# Shaping a nanobody against a lysozyme inhibitor domain protein

The target is a C-type lysozyme inhibitor domain-containing protein from Synechococcales, possibly just one domain of it: MGSSLWRPVLGLLLLQNAVLAVEGEPNPVQPRTMQCRFEGGTWRSSRVADYGSAIELEHPDGSTMTYHFAVDTAPPLGGEAVDNQGSRWLIAKQPAPYQLSFRMASSGRTIDCRS

The starting binder is a nanobody (VHH): QVQLQESGGGLVQAGGSLRLSCAASRSISNAIFLNWYRQPPGMQRELVATIKRDGSTSYADSVKGRFTISRDRARNTVYLQMNSLKPEDTGVYYCNALLYSSSLGRYVTYWGQGTQVTVSS

A model of the two together, with the target as the first chain:
């Protein structure tokens, strides 16, 4: 049986392809796995990439949502943001331990993520 | 540093089309996000469209199906094709790019100065 057909490198390449959306960057952001709950539901593993002034977050349906802060540089404690569908959020960042909270302005929907 | 310059704005009748361009002073092919925003009169700036480095796109619900973001990597230019324009689309349109700054050691968002779009009824 071809043991070379499955390599740990393929799994690594899939992770690198997610990070390689930023290929050519000297210090590319590595997505981290966090425990997130959506609207007070169960905690589940989600991929999070924090670029400072924008955050990518994997949702339960497998889609990736992006959240763009209104400022030019990374807000250290978060702030107002808009997602890639146009919805407005208030996002709080806690740096130690790293945690995120998201609250949608229109509905009050919440997302919480913890290390 | 990267300078972004929007062009292609103007006055257009409702139902018409307009194409905005955003030219970068240096390569933006490694940008994590390339965005178009708009600021309607007297309102907050709002996200309109995003193109990610991998080519995937997303749109605000208010413009979905009418607007298309695209890029020309060779020309370091981002476009916003705006069709079926409505008076509600009136505003100043800004492009921005999220890029790693080696001089600052972090990701930075670079903004253009904006171009006016006015849609008459």
């Amino acid at each position: 049986m071809g043991s070379s057909l499955w390599r740990p490198v393929l799994g690594l390449l899939l992770l690198q392809n997610a990070v390689l959306a930023v290929e050519g960057e000297p210090n590319p952001v590595q997505p981290r796995t966090m425990q997130c709950r959506f609207e007070g539901g169960t905690w589940r593993s989600s991929r999070v990439a924090d670029y400072g002034s924008a955050i990518e977050l994997e949702h339960p349906d497998g889609s990736t949502m992006t959240y763009h802060f209104a400022v030019d540089t990374a807000p250290p404690l978060g702030g107002e943001a808009v997602d890639n569908q146009g919805s407005r959020w208030l996002i709080a960042k806690q740096p130690a331990p790293y945690q995120l909270s998201f609250r949608m302005a229109s509905s009050g929907r919440t997302i919480d993520c913890r290390s | 540093q990267v300078q972004l310059q929007e062009s292609g704005g103007g006055l257009v009748q409702a139902g018409g089309s307009l194409r905005l361009s955003c030219a970068a002073s240096r390569s933006i092919s490694n940008a994590i996000f390339l965005n178009w925003y708009r600021q309607p009169p007297g309102m907050q700036r709002e996200l309109v469209a995003t193109i990610k480095r991998d080519g995937s796109t997303s749109y605000a619900d208010s413009v979905k199906g009418r607007f298309t973001i695209s890029r020309d990597r060779a020309r370091n230019t981002v476009y916003l094709q705006m069709n079926s324009l409505k008076p509600e689309d009136t505003g100043v349109y800004y492009c921005n790019a999220l890029l790693y700054s080696s001089s600052l050691g972090r990701y930075v968002t670079y903004w253009g100065q904006g171009t006016q779009v006015t849609v008459s009824s």

The site includes target strands bearing Ala54, Glu56, Thr66, His68, Glu80, Val82 and Arg88, the loop from Val22 to Val29, and loops around Tyr51, Asp72 and Asn84. At the start, binder Phe33 lies against the strands and target Tyr51, binder Lys52 pairs with target Glu56, and CDR3 reaches from target Glu25 to Asp72.

Numbering runs sequentially along each chain and follows no antibody scheme. All structures and outcomes here are computed, and none has been confirmed by experiment. Each design is made from, and compared with, the best sequence so far, called the parent sequence.

## The CDRs and the target loops

I32L+Y100V is predicted to bind worse than the starting sequence. Binder Ile32 rests on target Tyr51, while binder Tyr100 hydrogen-bonds to target Asn27 and, through its backbone, to Glu25. Leucine branches differently, and valine lacks tyrosine's reach and hydroxyl. The design cannot be placed reliably on the target, so its new contacts are unknown.

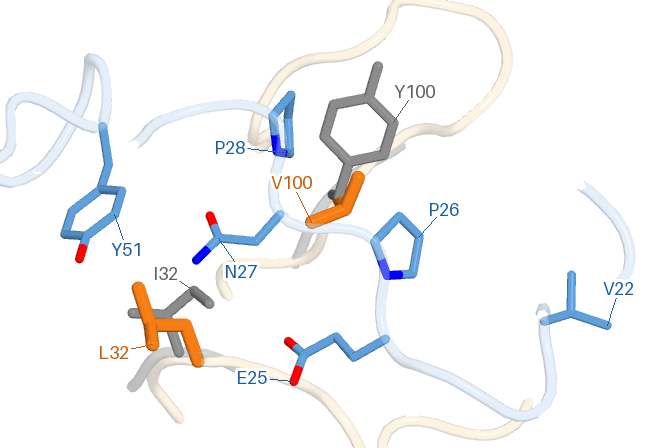
I32L+Y100V, with old side chains in gray, new ones in orange, and target residues including Glu25, Asn27 and Tyr51 in blue. Throughout, dashed lines are the polar contacts of just the one model drawn; the text goes by what most predictions agree on, which may be fewer bonds.

R53S+S58N is also predicted to bind worse. Binder Arg53 only grazes target Glu23, and serine finds no lasting partner. Binder Asn58 keeps serine's contact with target Asn84 and adds a hydrogen bond. Removing a positive charge near an acidic loop may be costly, but the contacts, which also increase elsewhere, do not explain the result.

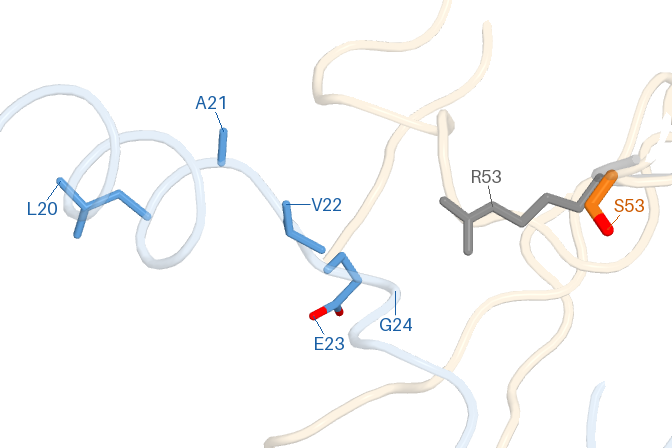
R53S beside target Val22, Glu23 and Gly24.

Y107L is predicted to bind better, and this design becomes the parent sequence. Binder Tyr107 lies against target Val29 and Tyr51, whereas leucine meets Pro28 and Tyr51, surfaces suited to a nonpolar side chain. The binder framework also engages further: Tyr37 reaches target Ala70, Leu47 reaches target His68, and Gln44 hydrogen-bonds to target Glu80. The benefit may partly reflect how the whole nanobody settles.

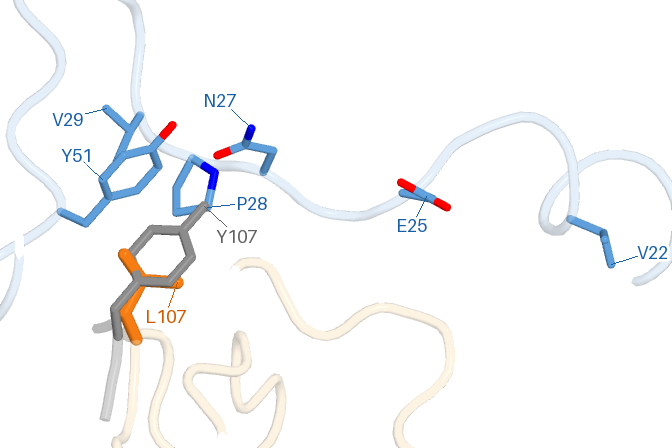
Y107L with target Pro28, Val29 and Tyr51.

With N30H+Y59L, the nanobody is predicted to bind better again, and both substitutions are carried forward. Binder Asn30 touches target Glu25, while histidine lies against Gly24, where the absence of a side chain may leave room for a ring. Binder residue 59 only skims target Asn84 and Gln85 before and after. Binder Arg53 gains contact with target Pro26, though binder Gln44 loses a hydrogen bond to target Arg88. Neither substitution can be credited alone.

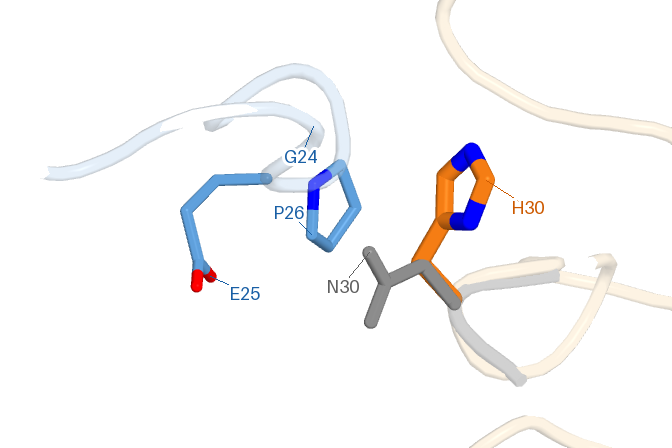
N30H beside target Gly24, Glu25 and Pro26.

## Around target Tyr51, Asn84 and His68

L98P+L107F is predicted to bind far worse. In the parent sequence, binder Leu98 and Leu107 both press against target Tyr51, but the new design has no dependable bound arrangement. Proline restricts the backbone and removes its amide hydrogen, so distortion at the base of CDR3 is a plausible cause.

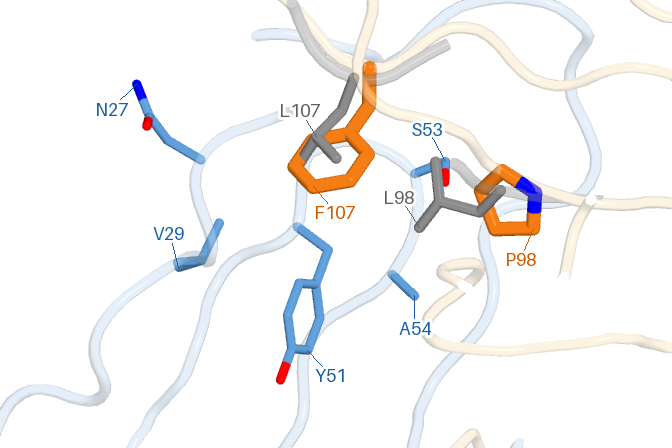
L98P+L107F with target Val29, Tyr51, Ser53 and Ala54.

R53K+S58R is likewise predicted to bind far worse. Lysine preserves the charge of binder Arg53 but trades its packing against target Pro26 for faint contact with Glu25 and Asn27. Binder Arg58 meets target Asn84 just as serine does, so its extra bulk and charge find no evident new partner.

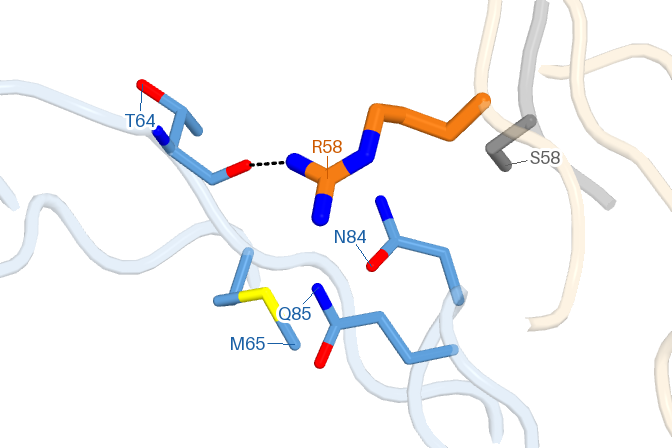
S58R near target Thr64, Asn84 and Gln85.

For L59F+L98I, the prediction is far worse binding. Binder residue 59 remains at the fringe of target Asn84 and Gln85. Binder Ile98 loses leucine's contact with target Tyr51 and only brushes Ser53, Ala54 and His68, which suggests that branching next to the backbone fits poorly here. Binder His30 also leaves target Gly24, and binder Gln44 loses its bond to target Glu80.

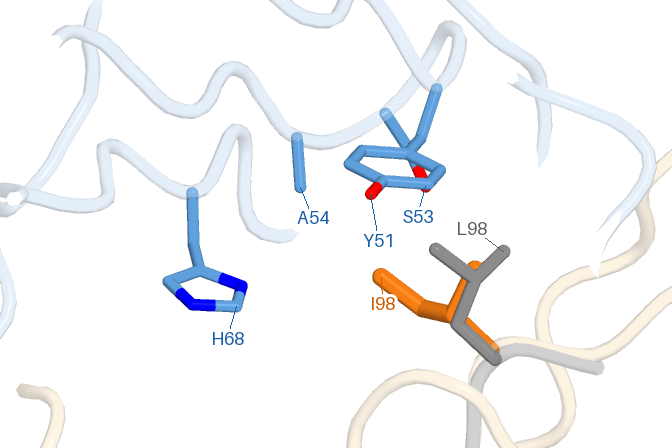
L98I among target Tyr51, Ser53, Ala54 and His68.

N35Y+L107F is predicted to bind worse. Binder Asn35 hardly reaches target His68, whereas tyrosine packs against it and forms a hydrogen bond. Binder Phe107 keeps target Tyr51 and adds Pro28 and Val29. However, binder His30, Gln44 and Arg45 lose their respective links to target Gly24, Glu80 and Arg88. The larger rings may gain local contact at the expense of the wider fit.

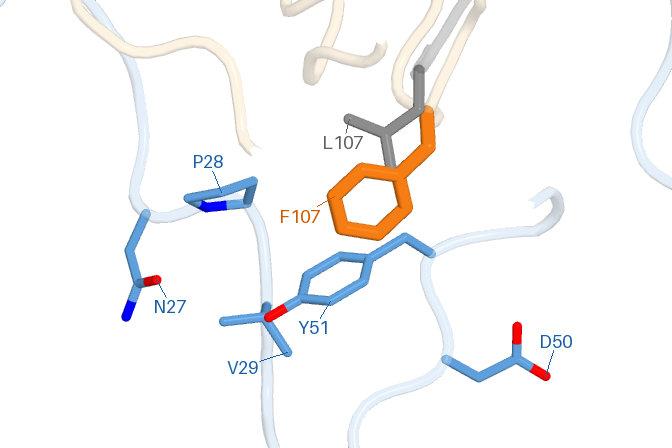
L107F with target Pro28, Val29 and Tyr51.

N35T+L107Y is predicted to bind better, and both substitutions enter the parent sequence. Binder Thr35, like asparagine, scarcely meets target His68. The restored binder Tyr107 extends beyond target Tyr51 to cover Pro28 and Val29, and hydrogen-bonds to Asn27 and the Val29 backbone. Binder Ile32 gains target Asn27 and binder Leu98 gains target Ser53, while binder Arg53 leaves target Pro26 and binder Thr109 loses its bond to Ser53.

Tyrosine offers this loop both a ring and a polar tip, yet leucine is favored in the starting background. Either the preference depends on the surrounding sequence, or binder Thr35 supplies the gain.

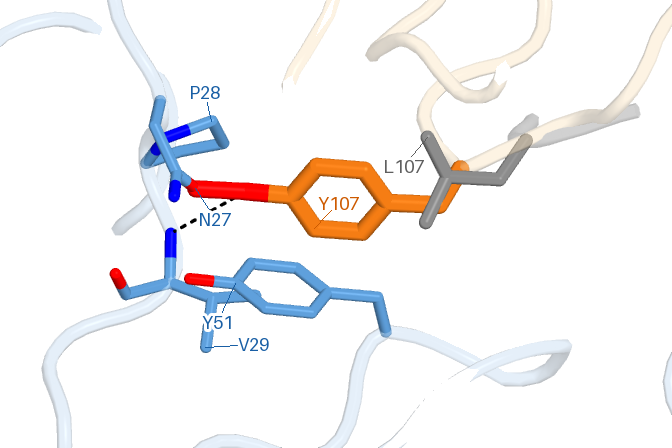
L107Y with target Asn27, Pro28, Val29 and Tyr51.

## CDR3 and the strand surface near target Glu56

L98M+Y100I is predicted to bind worse. Binder Met98 keeps target Ser53 but exchanges Tyr51 for Ala54, a much smaller surface. Binder Tyr100, which now rests on target Pro28, gives way to an isoleucine touching Pro26. The framework also loses contacts with target Ala70 and Glu80, so the cost may extend beyond CDR3.

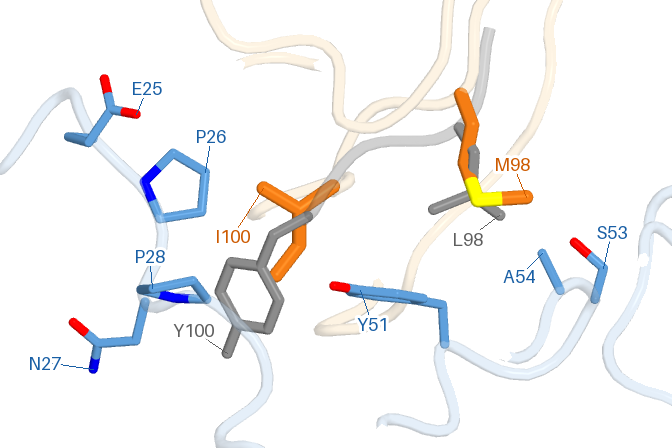
L98M+Y100I with target Pro26, Pro28, Tyr51 and Ser53.

L98W+Y100I is predicted to bind far worse. No trustworthy pose emerges to show what replaces the parent's contacts with target Tyr51, Ser53 and Pro28. This design differs from the previous one only at binder position 98, so tryptophan is the poorer choice in that background, probably because of its bulk.

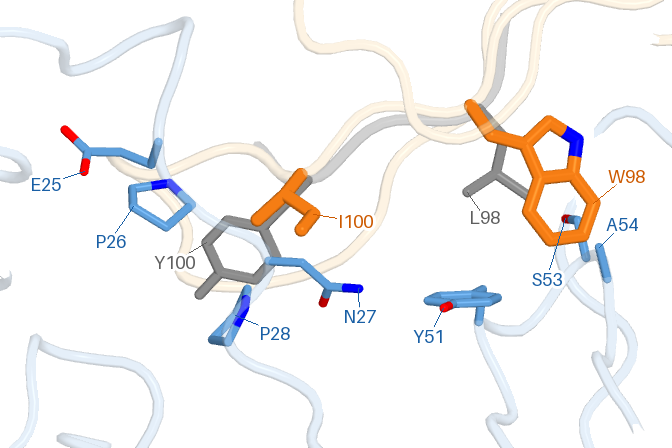
L98W+Y100I laid onto the parent's pose, near target Pro28, Tyr51 and Ser53.

F33Y alone is predicted to bind far worse. Like binder Phe33, tyrosine contacts target Tyr51, Ala54, Glu56, Thr66 and His68, and it adds a hydrogen bond to Glu56. Elsewhere, binder Ile32, Gln44 and Leu98 lose their respective links to target Asn27, Glu80 and Tyr51. Accommodating the hydroxyl may nudge the binder out of register, costing more than the new bond returns.

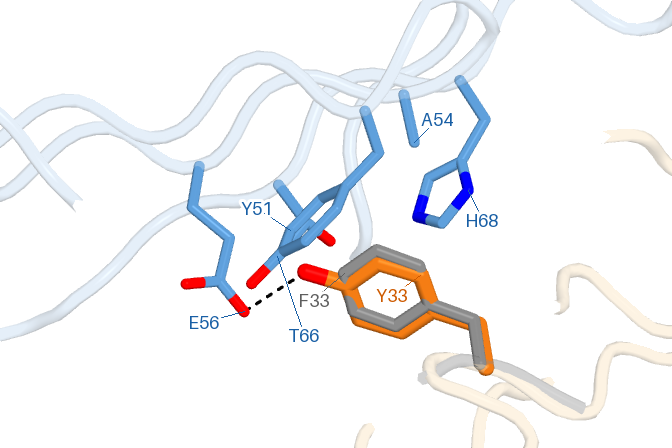
F33Y among target Tyr51, Ala54, Glu56, Thr66 and His68.

T109A is predicted to bind about as well as the parent sequence, which is retained. Threonine and alanine both make only glancing contact with target Ser53, Val71 and Asp72, although binder Leu98 loses its contact with Ser53. The threonine side chain appears to contribute little in this background.

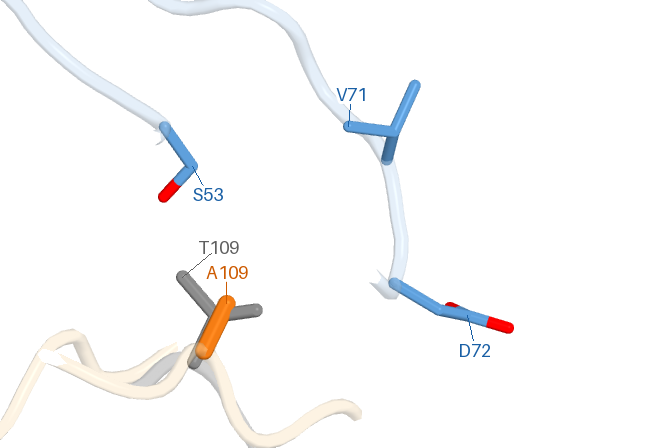
T109A near target Ser53, Val71 and Asp72.

With F33L+Y107S, predicted binding is far worse. Binder Leu33 keeps only target Thr66 from the patch that phenylalanine covers. Binder Ser107 hydrogen-bonds to the backbone of target Tyr51 but gives up tyrosine's contacts along Asn27 to Val29. The binder shifts, and framework contacts with target Ala70 and Glu80 are lost, suggesting that the smaller side chains cannot hold the original orientation.

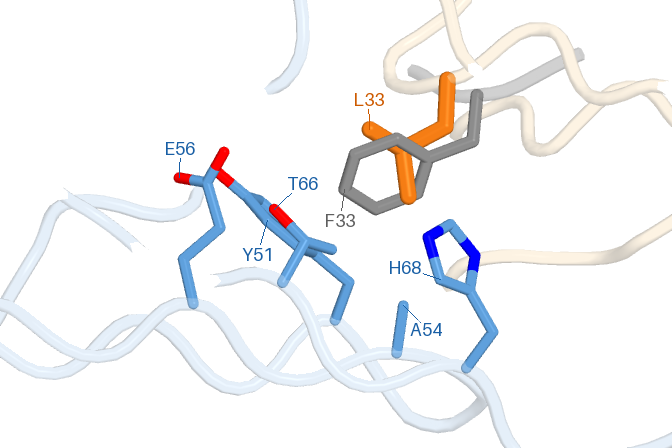
F33L with target Tyr51, Thr66 and His68.

F33L+Y100L is also predicted to bind far worse. Binder Leu33 again retains only target Thr66, and binder Leu100 loses target Pro28 without finding a stable replacement. The nanobody moves, with its Tyr37 trading target Ala70 for a hydrogen bond to His68. The shared result points toward a need for the ring at binder position 33, though neither design isolates F33L.

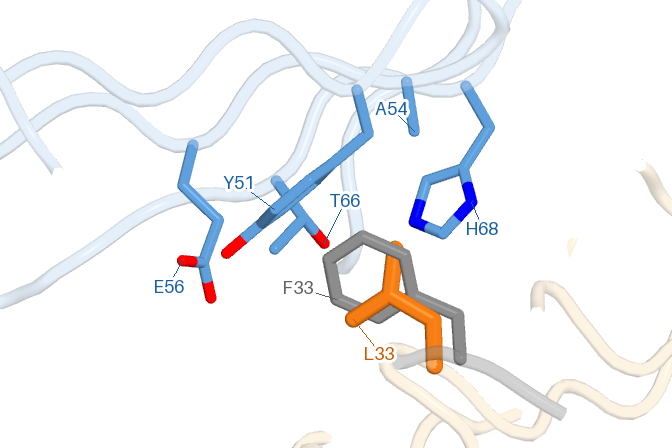
F33L beside target Ala54, Glu56, Thr66 and His68.

## CDR1, CDR2 and CDR3 across the site

H30N+T35N is predicted to bind far worse. These reversions leave Y59L as the only difference from the start. Binder Asn30 gives up histidine's contact with target Gly24 and merely grazes Glu25, while binder residue 35 stays marginal to target His68. Binder Thr109 regains its bond to target Ser53, but binder Ile32, Tyr37 and Gln44 lose target Asn27, Ala70 and Glu80, respectively. Histidine, threonine or both may help seat the rest of the interface.

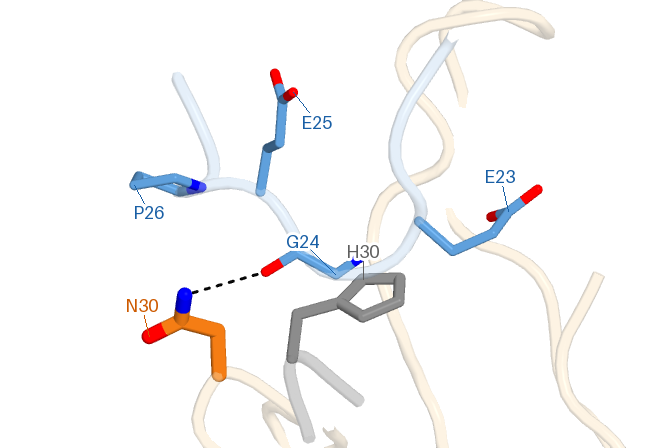
H30N beside target Gly24, Glu25 and Pro26.

S58H+Y107K is predicted to bind far worse. In the parent sequence, binder Ser58 meets target Asn84, and binder Tyr107 spans target Asn27 to Val29 and Tyr51. Lysine would bring a charge to that largely nonpolar patch, but the new pose is too uncertain to confirm this explanation.

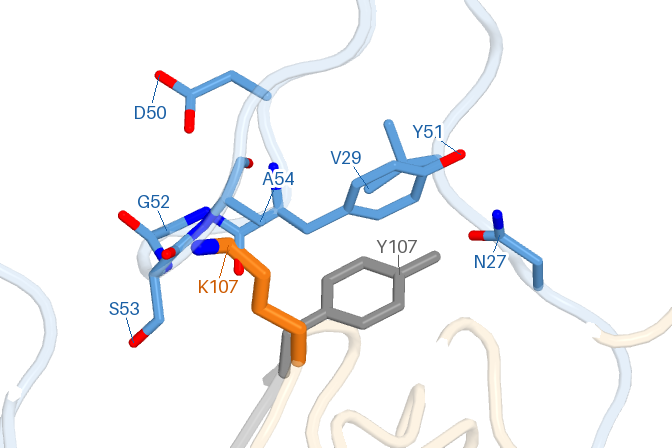
Y107K laid onto the parent's pose, near target Asn27, Val29 and Tyr51.

S58I+L98Y gives far worse predicted binding too. It enlarges both binder Ser58, next to target Asn84, and binder Leu98, next to target Tyr51 and Ser53, and no reliable complex results. Crowding at position 98 would agree with the tryptophan design, though the isoleucine may share the blame.

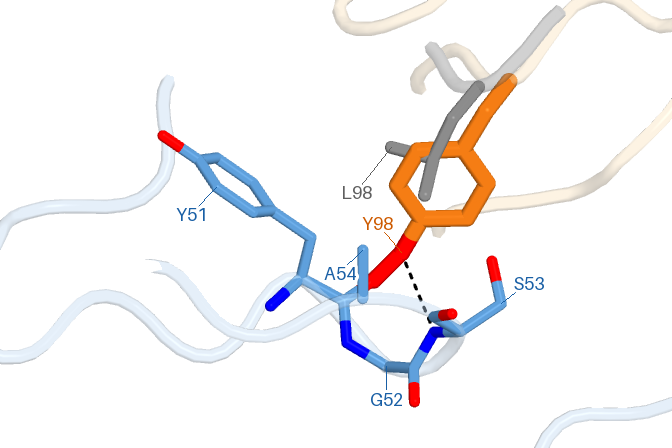
L98Y with target Tyr51, Gly52, Ser53 and Ala54.

K52R+Y100N is predicted to bind far worse. Binder Lys52 forms a salt bridge with target Glu56, whereas arginine, despite its equal charge, only skims Glu56 and Thr64. Binder Asn100 replaces tyrosine's packing against target Pro28 with faint contact along Pro26 to Pro28. Target Asn27 also loses its links to binder Ile32 and Tyr107. Either the lost charge pair or the lost ring could account for the decline.

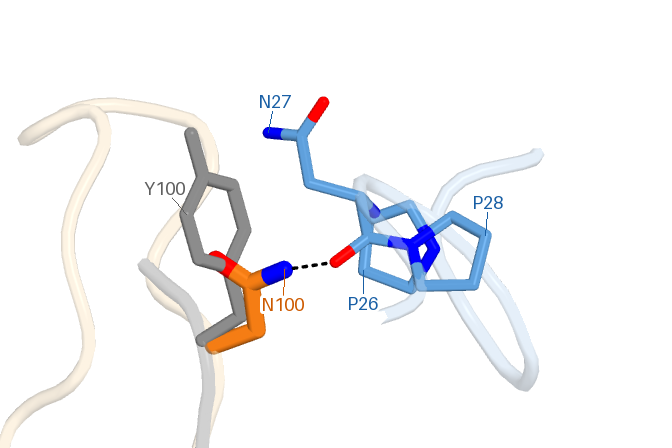
Y100N near target Pro26, Asn27 and Pro28, with the parent binder laid onto the new pose.

## The whole interface

The best design is the one produced by N35T+L107Y: QVQLQESGGGLVQAGGSLRLSCAASRSISHAIFLTWYRQPPGMQRELVATIKRDGSTSLADSVKGRFTISRDRARNTVYLQMNSLKPEDTGVYYCNALLYSSSLGRYVTYWGQGTQVTVSS

It differs from the start by N30H+N35T+Y59L, since position 107 has returned to tyrosine. It is predicted to bind far better than the starting nanobody, and its interface is modelled with confidence.

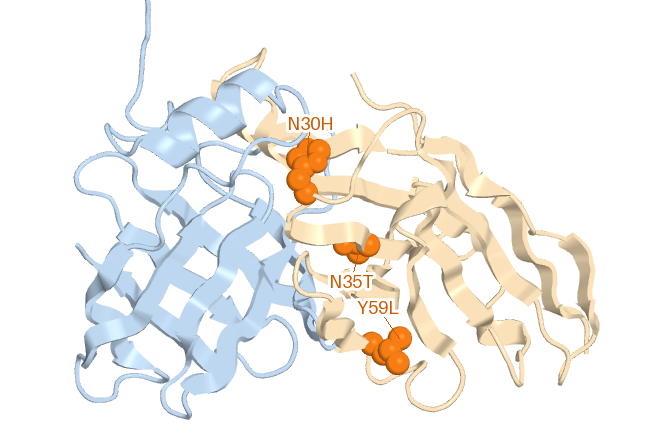
The final complex, with the target in pale blue, the binder in pale orange, and side chains that differ from the start as orange spheres.

The predictions favor a closely fitted nonpolar center around target Tyr51, formed by binder Ile32, Phe33, Leu98 and Tyr107. The clearest preference is for phenylalanine at position 33, where even an added hydroxyl is costly. Binder position 107 suits a large side chain able to cover target Pro28 and Tyr51, either leucine or tyrosine depending on the background. The favored designs also keep binder Leu98, Tyr100 beside the target's proline-containing loop, Lys52 opposite target Glu56, and the small Ser58 by target Asn84, although these positions are only ever changed together with another.

In CDR1, the predictions favor binder His30 and Thr35 as a pair, while binder position 109 tolerates alanine. The framework takes part through Tyr37, Gln44, Leu47, Asp61 and Trp111, and its bond from Gln44 to target Glu80 disappears in many poorer designs. The changes to avoid, as modelled, are proline or bulky aromatics at binder position 98, loss of the rings at 33 and 100, and new hydrogen bonds that come at the expense of packing elsewhere.